Working through a designed binder for a PqqD family protein

The target is a PqqD family protein from the Erythrobacter/Porphyrobacter group, and the binder covers a surface made from the exposed edge of a β-strand, a neighboring helix, and nearby strands and loops. Much of this surface is hydrophobic, but it also offers backbone groups for hydrogen bonding and a few acidic side chains. The binder is a minibinder of 89 residues. Structures and outcomes alike are computed: each change in binding is judged from a predicted structure, not from a laboratory test.

Target sequence: MTDILDQTWRIDDDAVANKVGEETVILHMTSGIYFGLDEIGTLLWEGLKSGATPAAVCNAIVEEYDIERATVESDLRTFLAELAENQLISHA

Starting binder sequence: SMEILSNSKALQELLKKGYITKEFVELLLEHGIIKVEEEENSVKFYDENGNLAFELIEEDGEYYLKAYEDLPEDIKEAIEKQKFKKIKQ

Backbone model:
Amino acid sequence: MTDILDQTWRIDDDAVANKVGEETVILHMTSGIYFGLDEIGTLLWEGLKSGATPAAVCNAIVEEYDIERATVESDLRTFLAELAENQLISHA
Amino acid sequence: SMEILSNSKALQELLKKGYITKEFVELLLEHGIIKVEEEENSVKFYDENGNLAFELIEEDGEYYLKAYEDLPEDIKEAIEKQKFKKIKQ
């Protein structure tokens, strides 16, 4: 069974985003809903946009920031679930 | 964490019916014109400081744009390409 952190995810074609400071605003044009991502969610979003797995994003965060890996992994799993639930990402 | 910032049926309808384009919405986001509020017969667009930037007003099945501030030049140019009428301020 493949861990969601090790999967490749694609961003929905109808998701439009812009970075505001260290955060991101996403509009899902199909639903008309605006979402906000904090700094960690922004790093995940940018990583997925560039084709990185969530695991690779996790490694980059742990290397750059003084944050426990387990905490980063928990945050990324939560973000992935929220993004997928809102149809902003899907399995590639 | 991820937050829902707003939900706009009117924005969704404007896009579906082609009154505004994906490219126009992308440009608005680039300029920090993110927050949208629905009123009884209008859709209000707010700038990053929370000030009303412009409004699309529905009247007799048509949409008219009313600007409340001096909009960025690229947004002004993009407005000319949308399927709504411009209200002179």
């Amino acid at each position: 069974m493949t861990d969601i952190l090790d999967q490749t995810w694609r961003i929905d074609d109808d998701a439009v985003a812009n970075k505001v400071g260290e955060e991101t605003v996403i509009l899902h044009m199909t639903s008309g809903i605006y979402f906000g991502l904090d700094e960690i969610g922004t790093l995940l979003w940018e990583g997925l946009k560039s084709g990185a797995t969530p695991a690779a994003v996790c490694n980059a965060i742990v290397e750059e920031y003084d944050i426990e890996r387990a905490t980063v992994e928990s945050d990324l799993r939560t973000f992935l679930a929220e993004l997928a639930e809102n149809q902003l990402i899907s399995h590639a | 964490s991820m937050e829902i910032l707003s939900n706009s049926k009117a924005l969704q309808e404007l896009l579906k019916k082609g009154y505004i384009t994906k490219e126009f919405v992308e440009l608005l986001l680039e300029h920090g014109i993110i927050k949208v509020e629905e009123e009884e017969n209008s859709v209000k667009f707010y700038d990053e400081n929370g000030n009303l930037a412009f409004e699309l007003i529905e009247e007799d099945g048509e949409y008219y744009l009313k600007a409340y501030e001096d909009l960025p030049e690229d947004i002004k140019e993009a407005i000319e390409k949308q399927k709504f009428k411009k209200i002179k301020q």

In the starting model, the binder's first strand runs along target residues Gly32 to Leu37. Backbone hydrogen bonds link binder Glu3 to target Gly36, binder Leu5 and Ser6 to target Tyr34, and binder Ser8 to target Gly32. Binder Met2 reaches Phe35, Leu37 and the target helix at Phe79, Glu82, Leu83 and Asn86. Binder Leu5 contacts Val25, Tyr34, Phe35 and Gly36. The binder's two helices cover the other side of the site, where Leu11, Leu15, Lys22, Val25 and Leu29 meet target residues that include Val16, Leu27, Met29 and Tyr34. Each step below makes one mutation in the current working design, which is replaced only when a mutation improves on it.

The first step is Ser1Asp, at the binder's N-terminus. It is predicted to be neutral, and the working design stays as it is. Ser1 uses its backbone to hydrogen bond with target Asp38. Aspartate instead places a negative charge near that acidic residue, and the backbone hydrogen bond from binder Met2 to target Glu82 disappears, but the new side chain also touches target Phe79. Perhaps the added contact offsets the repulsion between like charges.

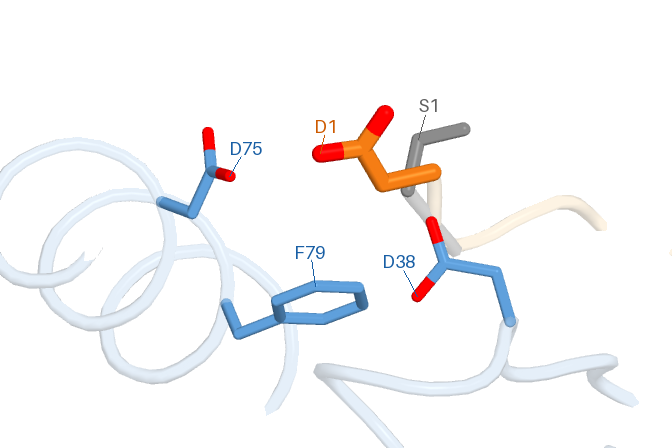
Close-up of Ser1Asp with target residues Asp38, Asp75 and Phe79; the old side chain is gray, the new one orange and the target's residues blue. Only one of the repeated predictions is pictured each time, with dashes for its possible hydrogen bonds; some don't hold up in repeat predictions, and the text doesn't count them.

The second step, Glu30Asp, is on the binder's second helix. Predicted affinity is essentially unchanged, so the mutation is not kept. Glu30 rests against target Asn18, and the shorter aspartate almost loses that contact. Elsewhere, binder Val25 gains a contact with target Met29 while binder Leu29 loses one with Tyr34. The result suggests that the contact with Asn18 contributes little.

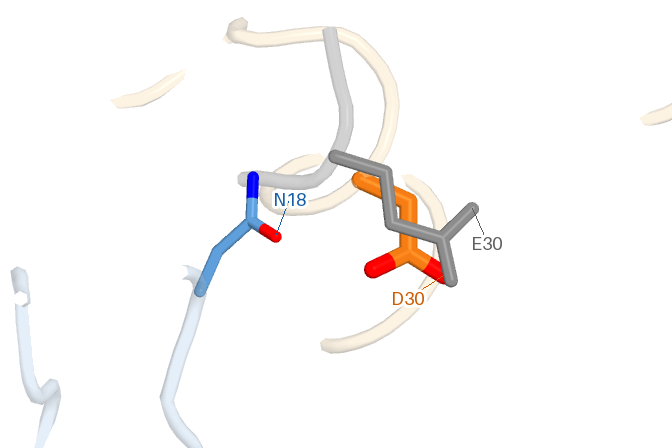
Close-up of Glu30Asp beside target residue Asn18.

The third step is Ser6Gln, on the first strand. Predicted binding is stronger, and glutamine enters the working design. Ser6 meets target Tyr34 only through paired backbone hydrogen bonding. Gln6 keeps that pairing and adds side-chain contact with the same tyrosine, while binder Leu29 gains a contact with target Ala17. A likely reason for the gain is length: glutamine can reach a surface that serine is too short to touch.

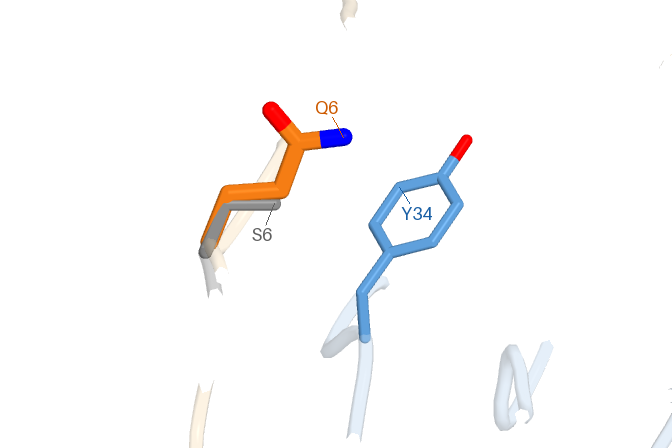
Close-up of Ser6Gln with target residue Tyr34.

In the fourth step, Gln12Glu changes a residue on the first helix. The mutation is predicted to be deleterious, and Gln12 stays. The glutamine side chain hydrogen bonds to the backbone of target Thr30 and lies against Thr30 and Ser31. Glutamate is nearly the same size but carries a negative charge, and in the model it keeps only the contact with Ser31. The lost hydrogen bond probably accounts for at least part of the decline.

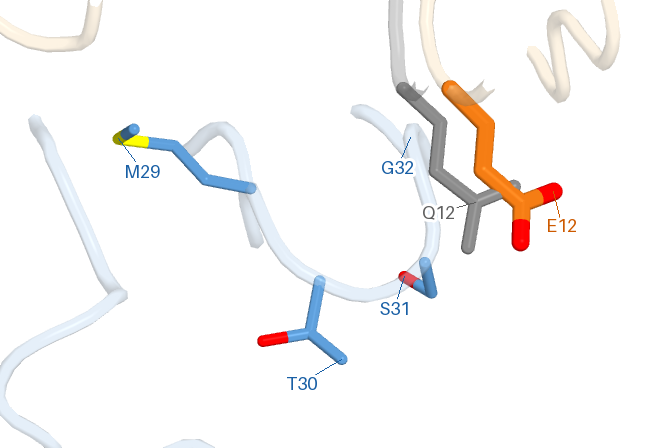
Close-up of Gln12Glu with target residues Met29, Thr30, Ser31 and Gly32.

The fifth step is Ile4Trp, in the middle of the strand. Predicted affinity decreases sharply, and the working design keeps isoleucine. Ile4 sits against target Ile33 and Phe35. With tryptophan, the model no longer settles on a trustworthy arrangement of the two proteins, so there are no new contacts to interpret. The much larger aromatic side chain may simply be too big for this place.

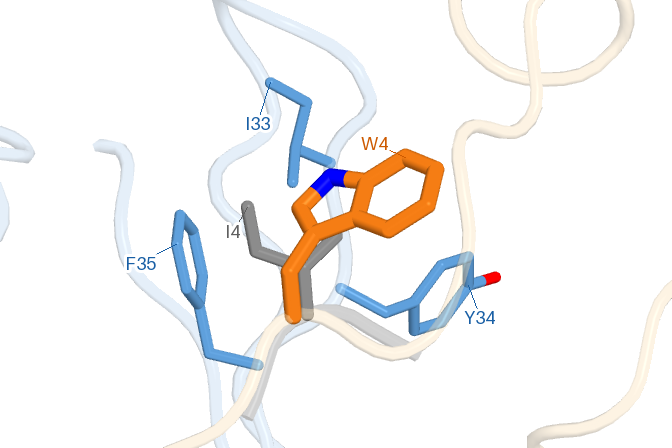
Close-up of Ile4Trp with target residues Ile33, Tyr34 and Phe35.

The sixth step, Asn7Ile, comes a little farther along the same strand. It is predicted to be strongly deleterious and is dropped. Asn7 touches target Ile33, so a hydrophobic replacement might look natural. Yet the predicted complex again becomes unreliable. One possible inference is that this position favors a polar side chain even though its neighbor on the target is greasy.

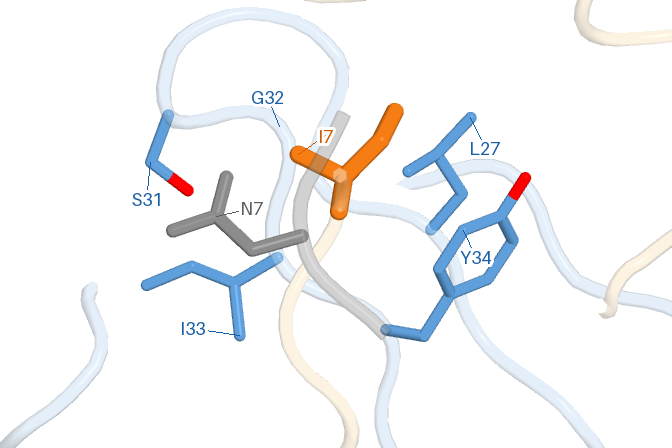
Close-up of Asn7Ile with target residues Leu27, Ser31, Gly32, Ile33 and Tyr34.

The seventh step returns to position 4 with Ile4Ala. Predicted binding is far weaker, and isoleucine remains. Alanine is hydrophobic too, but much smaller, and the model once more finds no dependable placement. Since both the larger tryptophan and the smaller alanine fare badly, the contacts with Ile33 and Phe35 seem to call for a side chain of intermediate size.

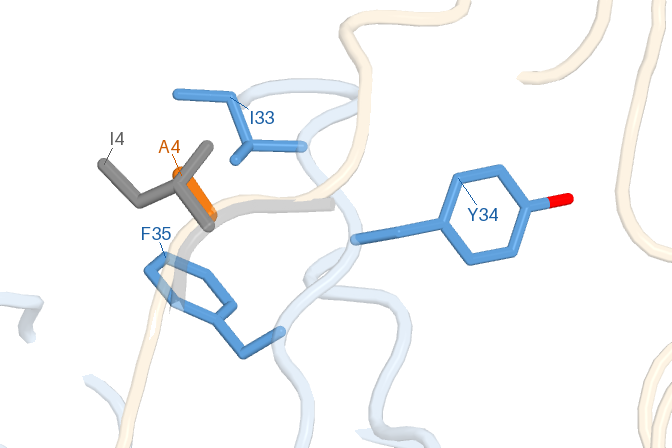
Close-up of Ile4Ala with target residues Ile33, Tyr34 and Phe35.

The eighth step is Leu15Thr, on the first helix. The mutation is predicted to be beneficial, and threonine is carried forward. Both the old leucine and the new threonine contact target Met29, and no other change in contacts is seen. The contacts therefore do not explain the gain, although they do show that a smaller, more polar side chain can still meet the methionine.

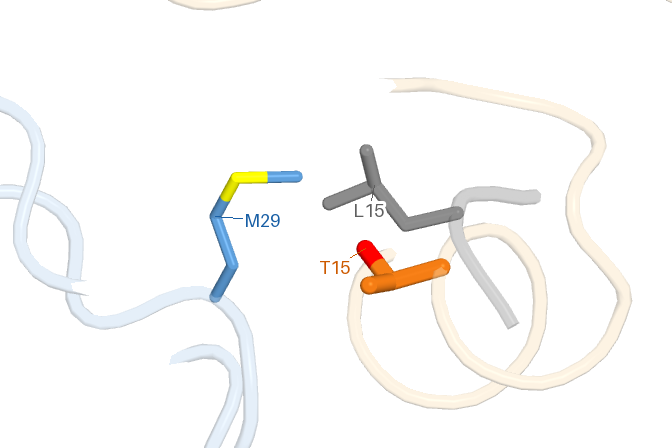
Close-up of Leu15Thr with target residue Met29.

The ninth step, Lys22Tyr, lies at the second helix. Predicted affinity drops by a large margin, so the lysine stays. In the working design, Lys22 hydrogen bonds through its side chain to the backbone of target Asp13 and touches Val16 and Met29. With tyrosine, the modelled complex loses its confident arrangement. Tyrosine does not carry lysine's positive charge, which may matter beside an acidic residue.

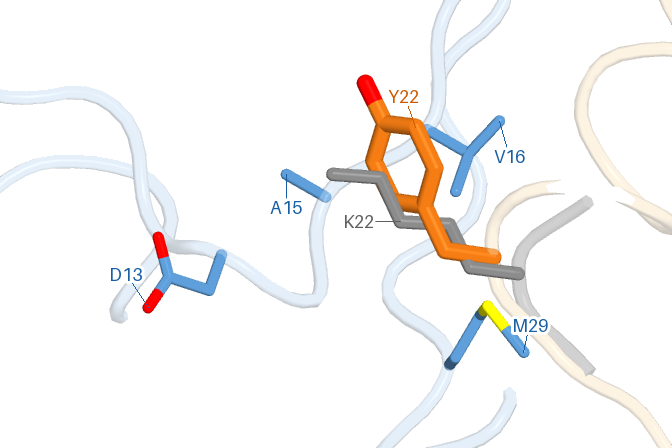
Close-up of Lys22Tyr with target residues Asp13, Ala15, Val16 and Met29.

The tenth step is Asn7Arg, a second mutation at position 7. Predicted binding is stronger, and arginine joins the working design. Like asparagine, Arg7 contacts target Ile33, and binder Ile20 gains a contact with Met29. Taken with the failure of isoleucine, this supports the idea that position 7 suits a polar side chain, though the contacts alone do not show why arginine surpasses asparagine.

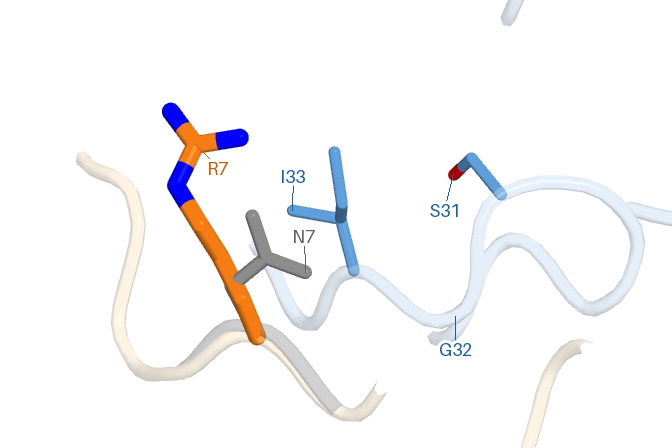
Close-up of Asn7Arg with target residues Ser31, Gly32 and Ile33.

The eleventh step tries Lys22His. Its predicted effect is neutral, and lysine is retained. His22 keeps the side-chain hydrogen bond to the backbone of Asp13, adds a hydrogen bond to Asp14, and touches Asp14, Val16 and Met29. At the same time, binder Met2 loses its contact with target Asn86. Histidine, unlike tyrosine, can carry a positive charge, which may help it stand in for lysine.

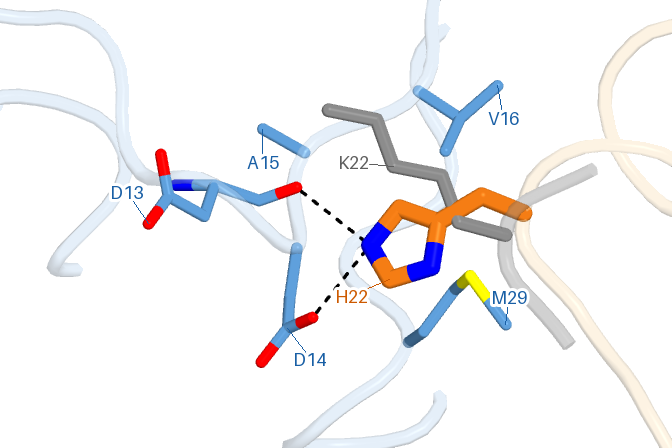
Close-up of Lys22His with target residues Asp13, Asp14, Ala15, Val16 and Met29.

In the twelfth step, Glu3Lys reverses a charge on the first strand. Predicted affinity barely moves, and glutamate stays. The only contact recorded here, before and after, is the backbone hydrogen bonding with target Gly36. Because neither side chain has a contact of its own with the target, the small effect is reasonable.

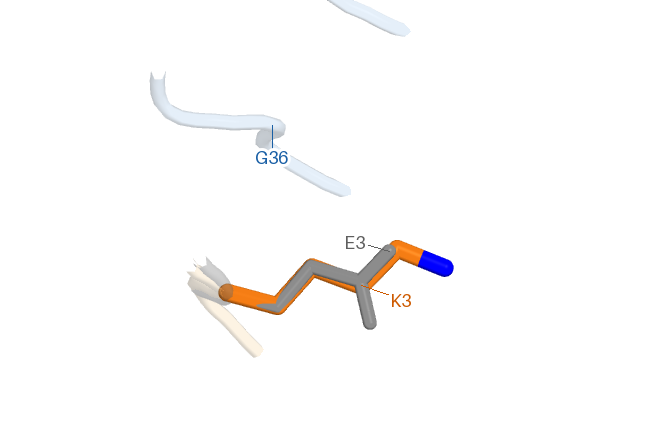
Close-up of Glu3Lys with target residue Gly36.

The thirteenth step is Leu5Arg, also on the strand. It is predicted to be severely deleterious, and leucine is kept. Leu5 contacts Val25, Tyr34, Phe35 and Gly36. Arg5 preserves the backbone pairing with Tyr34 and forms a salt bridge with target Glu23, but its side chain touches only Gly36, and binder Ile34 loses Tyr34. The new salt bridge evidently does not make up for the lost hydrophobic contact.

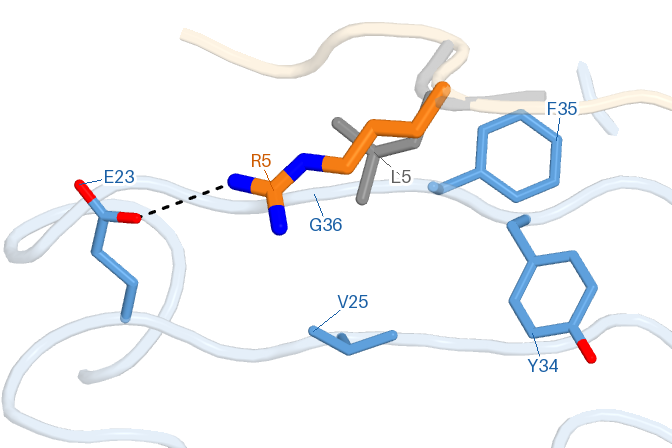
Close-up of Leu5Arg with target residues Glu23, Val25, Tyr34, Phe35 and Gly36.

The fourteenth step is Met2Phe, near the start of the strand. Predicted affinity increases, and phenylalanine is carried forward. Met2 already contacts Phe35, Leu37, Glu82, Leu83 and Asn86. Phe2 keeps all of these and adds Phe79 and Leu88. There are costs: binder Ile4 loses Ile33, and binder Ile34 loses both its contact and its backbone hydrogen bond with Tyr34. The broader hydrophobic contact made by the aromatic ring probably outweighs them.

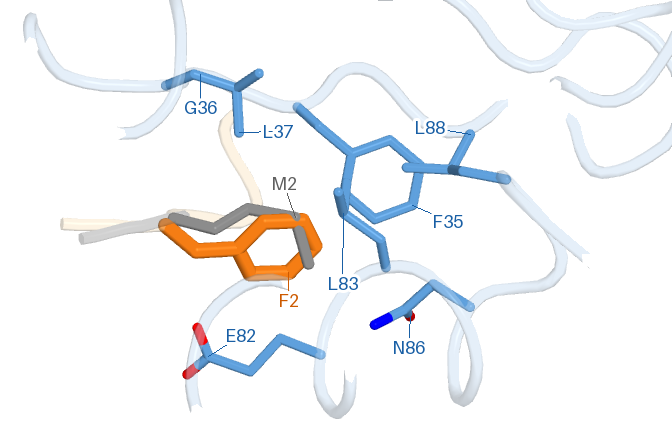
Close-up of Met2Phe with target residues Phe35, Gly36, Leu37, Glu82, Leu83, Asn86 and Leu88.

The fifteenth step, Leu5Val, is a gentler change at position 5. Even so, predicted binding is far weaker, and leucine remains. Valine keeps the backbone pairing and the contacts with Tyr34 and Phe35 but loses Val25 and Gly36. Ile4 regains Ile33 and Ile34 regains its backbone hydrogen bond to Tyr34, without rescuing the design. Valine is hydrophobic but shorter, so reach appears to matter here as well as polarity.

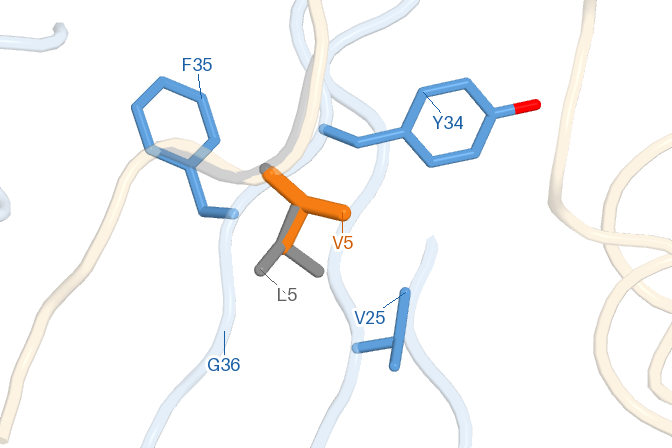
Close-up of Leu5Val with target residues Val25, Tyr34, Phe35 and Gly36.

The sixteenth step is Thr15Gly, on the first helix. The mutation is predicted to be deleterious, and threonine stays. In the working design, the Thr15 side chain both touches Met29 and hydrogen bonds to its backbone. Glycine, with no side chain to do either, leaves almost no contact, and a regained contact between binder Ile4 and target Ile33 does not compensate.

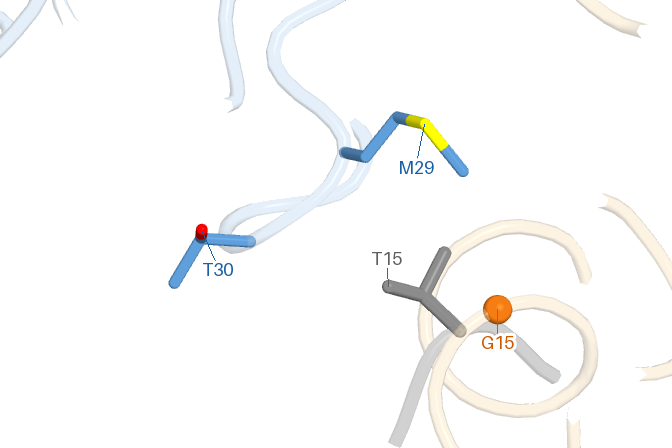
Close-up of Thr15Gly with target residues Met29 and Thr30.

The steps end here. The best design carries Met2Phe + Ser6Gln + Asn7Arg + Leu15Thr, and its predicted affinity is far higher than that of the starting binder. Its interface is modelled with confidence, but whether it binds in reality is unknown.

Final binder sequence: SFEILQRSKALQELTKKGYITKEFVELLLEHGIIKVEEEENSVKFYDENGNLAFELIEEDGEYYLKAYEDLPEDIKEAIEKQKFKKIKQ

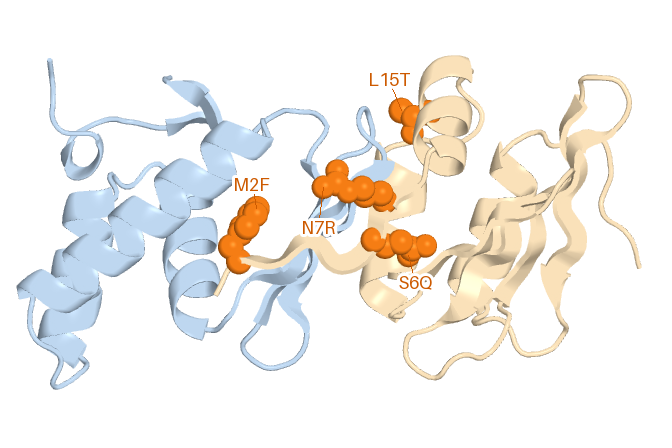
The whole final complex, with the target in pale blue, the binder in pale orange and the side chains that differ from the start shown as orange spheres.

For this target, the predictions favor a binder strand that pairs with the edge from Gly32 to Leu37 and places well-sized hydrophobic side chains along it. Position 2 favors a large aromatic that spans Phe35, Leu37 and the helix from Phe79 to Asn86. Position 4 favors isoleucine over anything much larger or smaller, and position 5 needs the full length of leucine, with neither a charge nor a shorter side chain. Position 6 gains from a side chain long enough to reach Tyr34, while position 7 favors a polar one, arginine above all, and not isoleucine. On the helices, the predictions favor glutamine at 12 and threonine at 15, both hydrogen bonding to the target's backbone, and lysine or histidine at 22, near Asp13, but not tyrosine. Positions 1, 3 and 30 tolerate the single changes tried there, so they look like poor places to seek large gains.